# Side-chain chemistry of a minibinder against a 4Fe-4S Mo/W bis-MGD-type domain-containing protein

This site on a 4Fe-4S Mo/W bis-MGD-type domain-containing protein mixes nonpolar side chains with polar strand backbone and basic residues. A binder must cover the nonpolar surface while replacing the hydrogen bonds that buried polar groups would otherwise make with water.

Target sequence: MTVYKFTCIICPLSCDIEVKVENGEIKEIKGYTCPRGKEWAIEEIKNPKRVVMSVIKVKNGNMPTVSVKTTKPIPKTKIPELMKLLAEIEVEAPIKVGQIILENPLGLDTKIVATREVERA

Starting binder: DQEEQEELDEEIMEEFNDAINEILRQGLSKKEKKKKLKKIFKKFKKRMPPDMREFVKIFIENID

Computed backbone of the complex, before any changes:
């Protein structure tokens, strides 16, 4: 049995929510004050999400690659497909910090942004 | 602590990015670039998510 602890950010009460999980099933949820906090905690368990970081190739840059990241966490189940996509693409220099490289990759609710600057060669 | 983990991941990815760029700027043959990149990826693999293995494979195969 695994116990997950969250501090709810949905409402001003900042509830400390505990979720007990056994064999991949939620057995108990407590500490929430409202239904939105409960549902948020359930989603965190069922659909784990992560910010993804990678590098992509740069054409005509003073550096041949640039580091990138997602602006929002994405479902862990989608990470392999996203990483495969990022390994195959190439972008033209110049690149600025925070520049949007891709919007809604794979239809995901996120963006890929550069975390470093690359000048044109 | 998710915030600490994200900061560490960013630092690791910046080190990785710098190491890749250093190799790619040396004007090496395609074969030698691939050898050196694989060595760098092995060095970093313990600190990378498992999903990075497929990325590494595709990235190296597409290097000019």
């Amino acid at each position: 049995m695994t116990v997950y602890k969250f501090t709810c950010i949905i409402c001003p009460l900042s509830c400390d929510i505990e979720v007990k999980v056994e064999n991949g099933e939620i057995k108990e949820i407590k500490g929430y004050t409202c239904p939105r906090g409960k549902e948020w905690a359930i989603e965190e368990i069922k659909n784990p999400k992560r910010v993804v970081m990678s590098v992509i190739k740069v054409k005509n840059g003073n550096m041949p690659t640039v580091s990138v990241k997602t602006t929002k966490p994405i479902p862990k189940t989608k990470i392999p497909e996203l990483m495969k996509l990022l390994a195959e693409i190439e972008v033209e220099a110049p690149i600025k910090v925070g520049q949007i490289i891709l919007e809604n990759p794979l239809g995901l609710d996120t963006k890929i942004v550069a975390t470093r600057e690359v000048e044109r060669a | 602590d998710q915030e600490e983990q994200e900061e560490l991941d960013e630092e690791i990815m910046e080190e990785f990015n710098d190491a890749i760029n250093e190799i790619l700027r040396q004007g090496l043959s395609k074969k030698e670039k691939k050898k050196k990149l694989k060595k760098i990826f092995k060095k970093f693999k313990k600190r990378m998510p498992p999903d990075m293995r497929e990325f590494v494979k595709i990235f190296i195969e597409n290097i000019d």

All structures and binding effects here are computed predictions, not experimental findings.

Initially, binder helix 1 lies along the target's strands and loops, while helix 3 reaches its helical residues Ile79, Met83, Lys84 and Ala87. Mutations are always in the binder, and each mutant is compared with the template, the best design so far.

## Asn17→Ser, Asn62→Glu

We expect this mutant to bind more weakly than the template. Binder Asn17 hydrogen-bonds to target Thr65 and Arg116, whereas Ser17 only grazes the surface, probably because it is too short. Position 62 makes little contact either way, though its new charge may also matter.

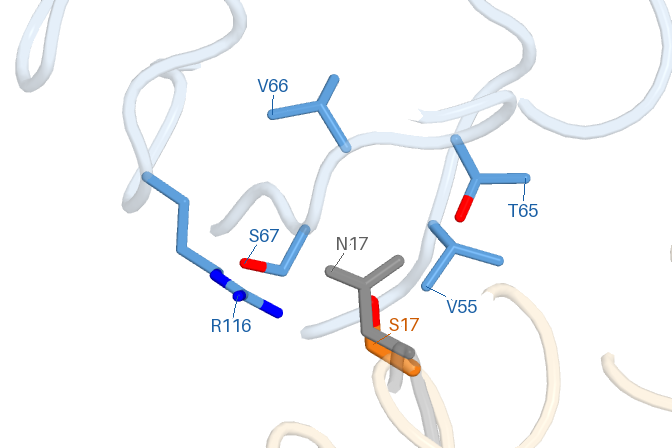
Asn17→Ser, with the old side chain gray, the new one orange, and target Val55, Thr65, Val66, Ser67 and Arg116 blue. These views use one predicted model apiece and draw its polar contacts as dashes; the description keeps to bonds found in a majority of the models.

## Glu6→Ala, Arg25→Lys

Predicted association is on par with the template, which is retained. Ala6 gives up the glutamate's packing against target Val51, while Lys25 settles against target Met63 and Pro64, which the arginine only brushes. These changes may be minor or may cancel.

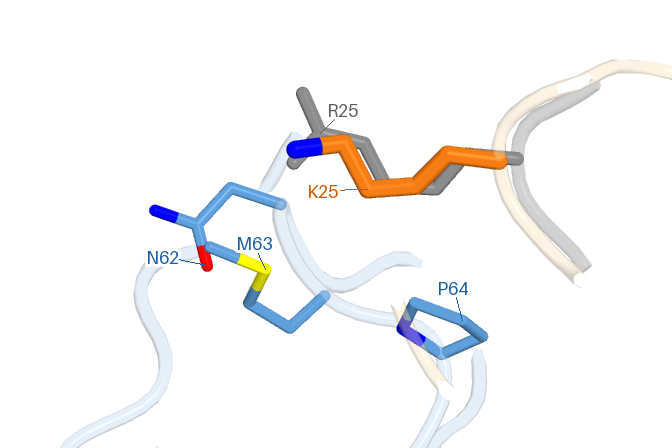
Arg25→Lys beside target Asn62, Met63 and Pro64.

## Asn17→Ala, Met52→Phe

Modelled engagement persists essentially unchanged, and the template stays. Ala17 forfeits the asparagine's hydrogen bonds, but Phe52 rests against target Met83, and binder Asp51 gains a salt bridge to target Arg50. Gains on helix 3 may offset the loss on helix 1.

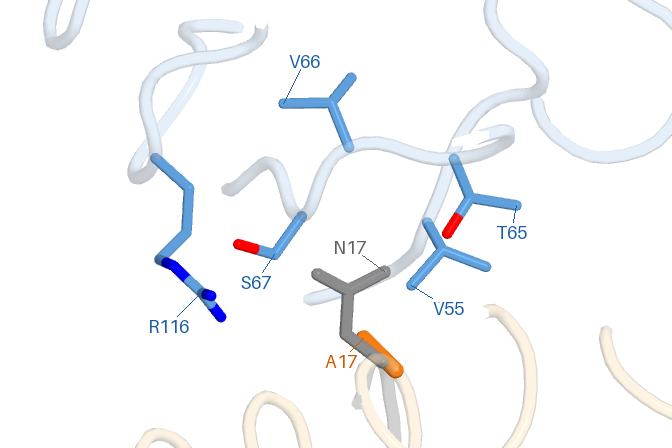
Asn17→Ala near target Val55, Thr65, Ser67 and Arg116.

## Glu14→His, Met52→Asn

The predicted affinity exceeds that of the template, and both mutations are carried forward. Where Glu14 simply lies against target Arg116, His14 hydrogen-bonds to target Thr115 and adds a backbone hydrogen bond with Arg116. Asn52 replaces a marginal contact with a hydrogen bond to the backbone of target Met53. Either set of polar contacts could explain the gain.

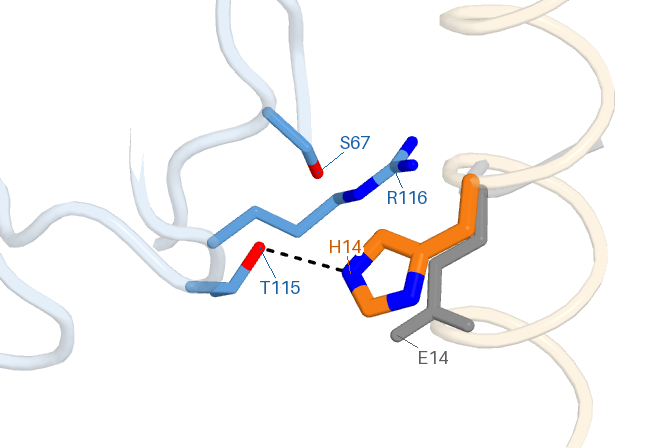
Glu14→His with target Ser67, Thr115 and Arg116.

## Glu6→Arg, Asn62→Phe

We expect binding similar to the template's, so neither mutation is kept. Phe62 lies against target Lys84 and Ala87, where the asparagine hardly reaches, while Arg6 loosens contact with target Val51. The added aromatic surface brings no evident net benefit.

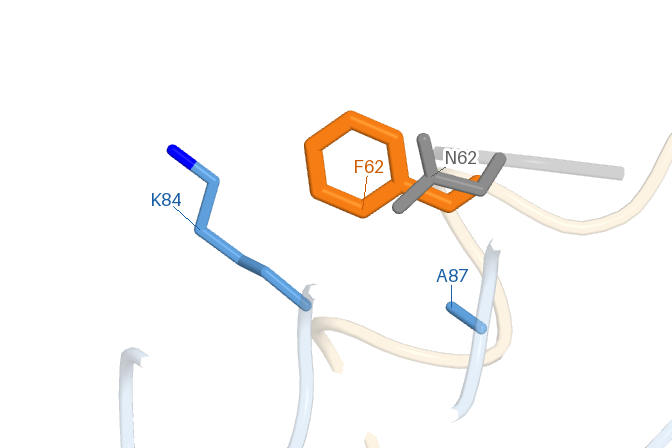
Asn62→Phe near target Lys84 and Ala87, with the old binder overlaid on the new pose.

## Met13→Glu, Phe59→His

Association is predicted to be disfavored relative to the template. Glu13 loses the methionine's contact with target Ser54, and binder Glu6, Asp9 and Glu10 also lose packing. His59 gains hydrogen bonds to target Ser54 and the Val55 backbone, but these may not repay the cost of desolvating two more polar side chains.

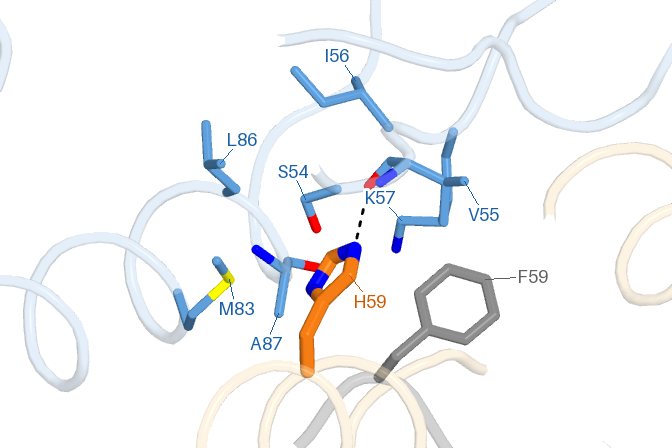
Phe59→His among target Ser54, Val55, Met83, Leu86 and Ala87.

## Glu6→Arg, Phe59→Tyr, Asn62→Tyr

Computed engagement holds steady, leaving the template in place. Tyr59 preserves packing against target Val55 and Ala87 and adds a hydrogen bond to the Val55 backbone. Tyr62 reaches target Lys84, while Arg6 largely releases target Val51. Extra contacts need not yield a net gain.

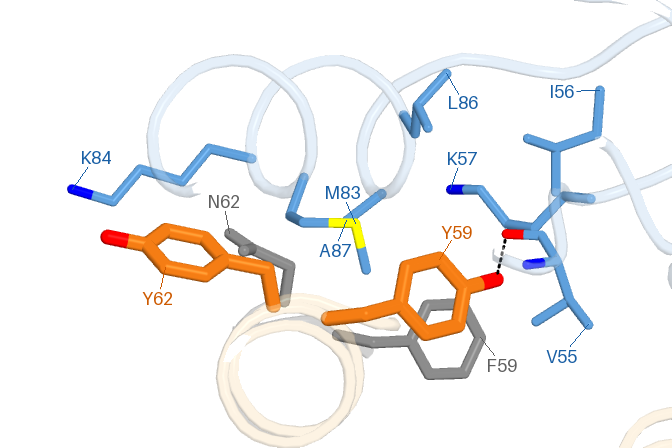
Phe59→Tyr and Asn62→Tyr near target Val55, Lys84, Leu86 and Ala87, with the old binder overlaid on the new pose.

## Asp9→His, Asn52→Phe

Predicted affinity roughly equals that of the template, which stands. His9 covers target Met53 as the aspartate does. Phe52 trades the hydrogen bond to that residue's backbone for packing against target Ser54, suggesting that the bond is replaceable.

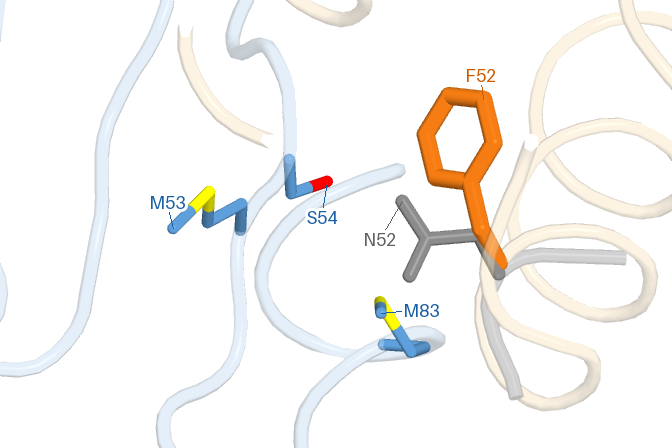
Asn52→Phe beside target Met53, Ser54 and Met83.

## Glu10→Gln, Leu24→Ile

Binding is expected to match the template's, and the pair is set aside. Gln10 keeps its packing against target Met53 and Thr115 but, being neutral, loses the salt bridge to target Lys69. Ile24, like leucine, meets target Pro64. The salt bridge appears dispensable.

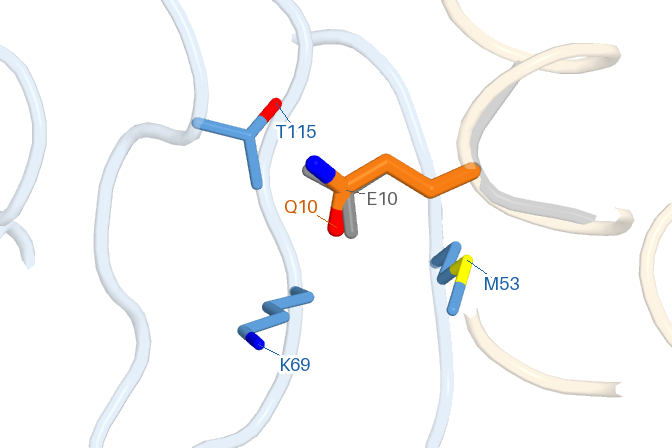
Glu10→Gln with target Met53, Lys69 and Thr115.

## Glu10→Arg, Leu24→Arg

Modelled association is comparable, so the template remains. Arg10 loses the bridge to target Lys69 and most of its packing. Arg24 retains contact with target Pro64 and reaches target Lys57, which now forms a possibly compensating salt bridge with binder Asp64.

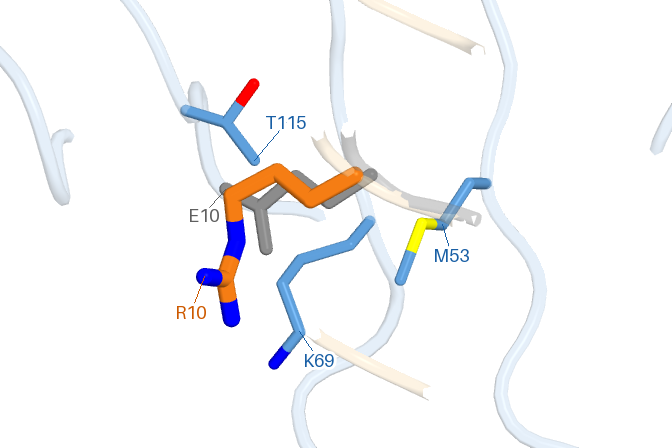
Glu10→Arg with target Met53, Lys69 and Thr115.

## Glu6→Val, Ile58→Val

Predicted engagement is little altered, and neither mutation is adopted. Val6 has no stable target contact, again suggesting that position 6 contributes little. Shortening residue 58 shifts its packing from target Lys84 to Met83, apparently an even exchange.

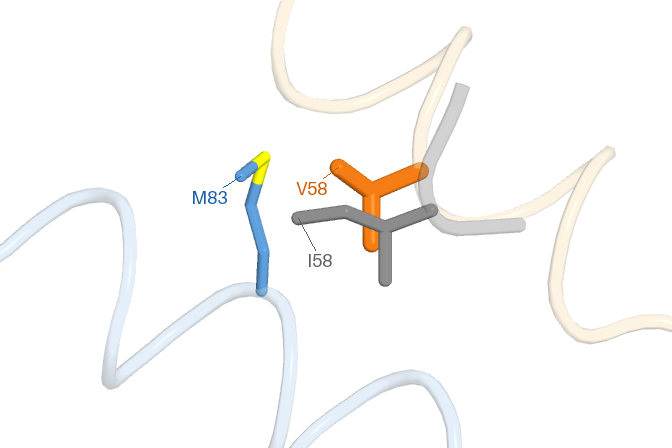
Ile58→Val beside target Met83, with the old binder overlaid on the new pose.

## Met13→Tyr, Asn17→Ile

The computed affinity trails that of the template. Tyr13 adds a hydrogen bond to the backbone of target Ser54, but Ile17 cannot reproduce the asparagine's bonds to target Thr65, Ser67 and Arg116. Binder Asp9, Asn21 and Ile58 also lose packing, suggesting a wider disturbance of the fit.

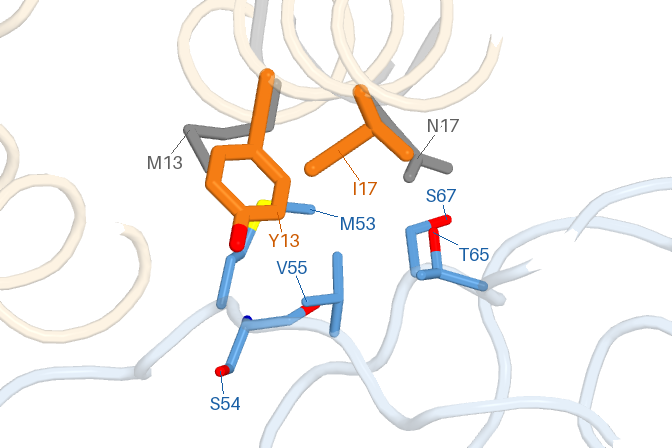
Asn17→Ile and Met13→Tyr near target Met53, Ser54, Val55, Thr65 and Ser67, with the old binder overlaid on the new pose.

## Asn17→Leu, Asn52→Leu

We expect far weaker binding than the template's. Leu17 touches target Val55 and Ser67 without hydrogen bonding, and Leu52 loses the bond to target Met53 with no stable contact in return. Binder His14 also loses its backbone bond with target Arg116. Removing both amides probably leaves polar target groups unsatisfied.

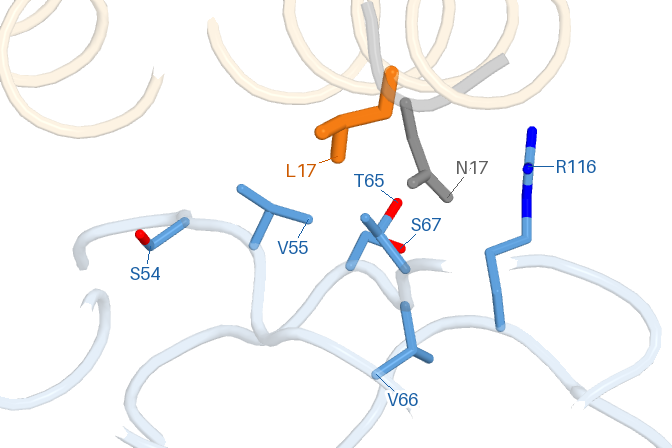
Asn17→Leu near target Val55, Thr65, Ser67 and Arg116.

## Ile20→Leu, Phe55→Leu, Ile58→Tyr

Predicted association is strongly favored over the template, and all three mutations are carried forward. Leu20 firms up marginal contacts with target Val55 and Thr65. Whereas binder Phe55 rests only on target Met83, Leu55 also reaches target Val52, Ser54, Ile79 and Leu82. Tyr58 extends coverage from target Lys84 to Met83 and Ala87. Better shape complementarity is the likely cause, though no mutation is tested alone.

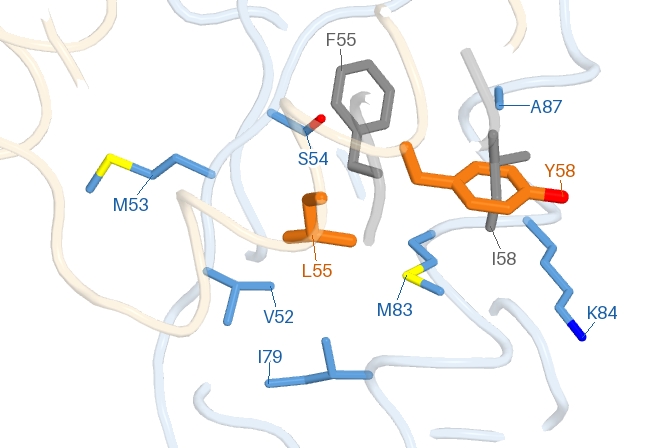
Phe55→Leu and Ile58→Tyr among target Val52, Ser54, Ile79, Met83, Lys84 and Ala87.

## Asn17→Val, Arg25→Met, Phe41→Leu

Modelled engagement wanes relative to the new template. Val17 lacks the asparagine's hydrogen bonds to target Thr65 and Ser67, and Met25 loses contact with target Met63. Binder His14 and Leu20 shed contacts too. The missing amide is a plausible cause, although position 41, outside the interface, could act through the fold.

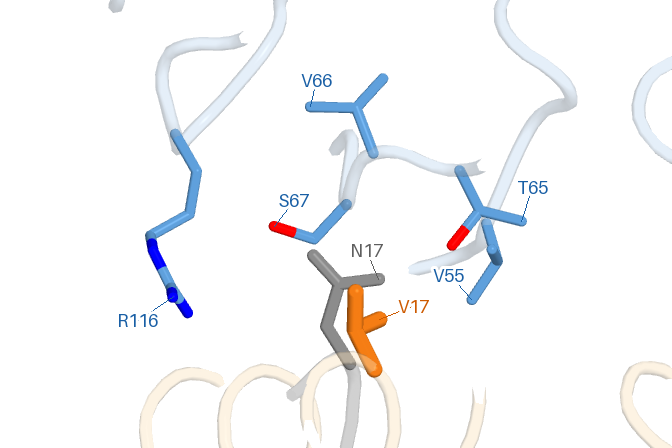
Asn17→Val near target Val55, Thr65, Ser67 and Arg116.

## Leu20→Val, Asn52→Asp, Leu55→Val

Predicted affinity about equals that of the template, which is kept. Asp52 preserves the hydrogen bond to the backbone of target Met53. Val20 only skims target Thr65, and binder Val55 retains just target Ser54 and Met83. The contacts do not explain why the lost packing costs so little.

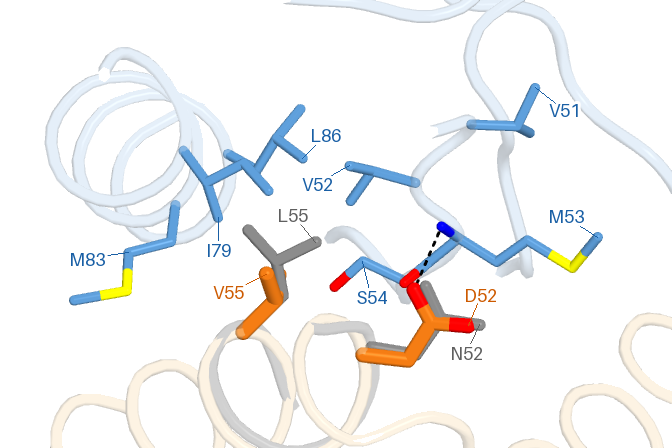
Leu55→Val and Asn52→Asp near target Val52, Met53, Ser54, Ile79 and Met83.

## The resulting design and the target's preferences

The best design carries Glu14→His, Ile20→Leu, Met52→Asn, Phe55→Leu and Ile58→Tyr. Its interface is confidently modelled, and it is predicted to bind far better than the starting binder.

Final binder: DQEEQEELDEEIMHEFNDALNEILRQGLSKKEKKKKLKKIFKKFKKRMPPDNRELVKYFIENID

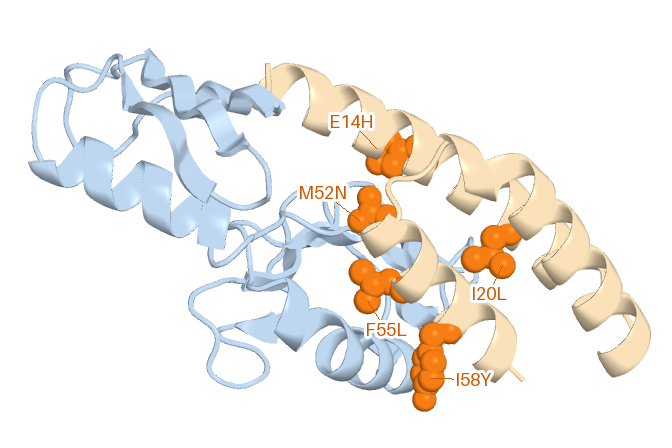
The final complex, with the target pale blue, the binder pale orange, and side chains that differ from the start as orange spheres.

Along the target's strands and loops, the predictions favor hydrogen-bonding side chains: binder His14 facing target Thr115 and Arg116, binder Asn17 and Asn21 at target Thr65, and Asn or Asp at binder position 52 against the backbone of target Met53. Phe is also tolerated at 52.

Around target Val55 and Met83, they favor aliphatic residues at binder positions 20 and 55, together with Tyr58 and Phe or Tyr at 59. Binder positions 6, 9, 10, 24 and 62 appear permissive.

The predictions argue against combining Glu13 with His59, and against replacing Asn17. Every mutant lacking that asparagine fares worse except the one pairing Ala17 with Phe52, and the largest predicted loss comes with leucine at both 17 and 52. Because the mutations are made in combination, each single-position preference remains an inference.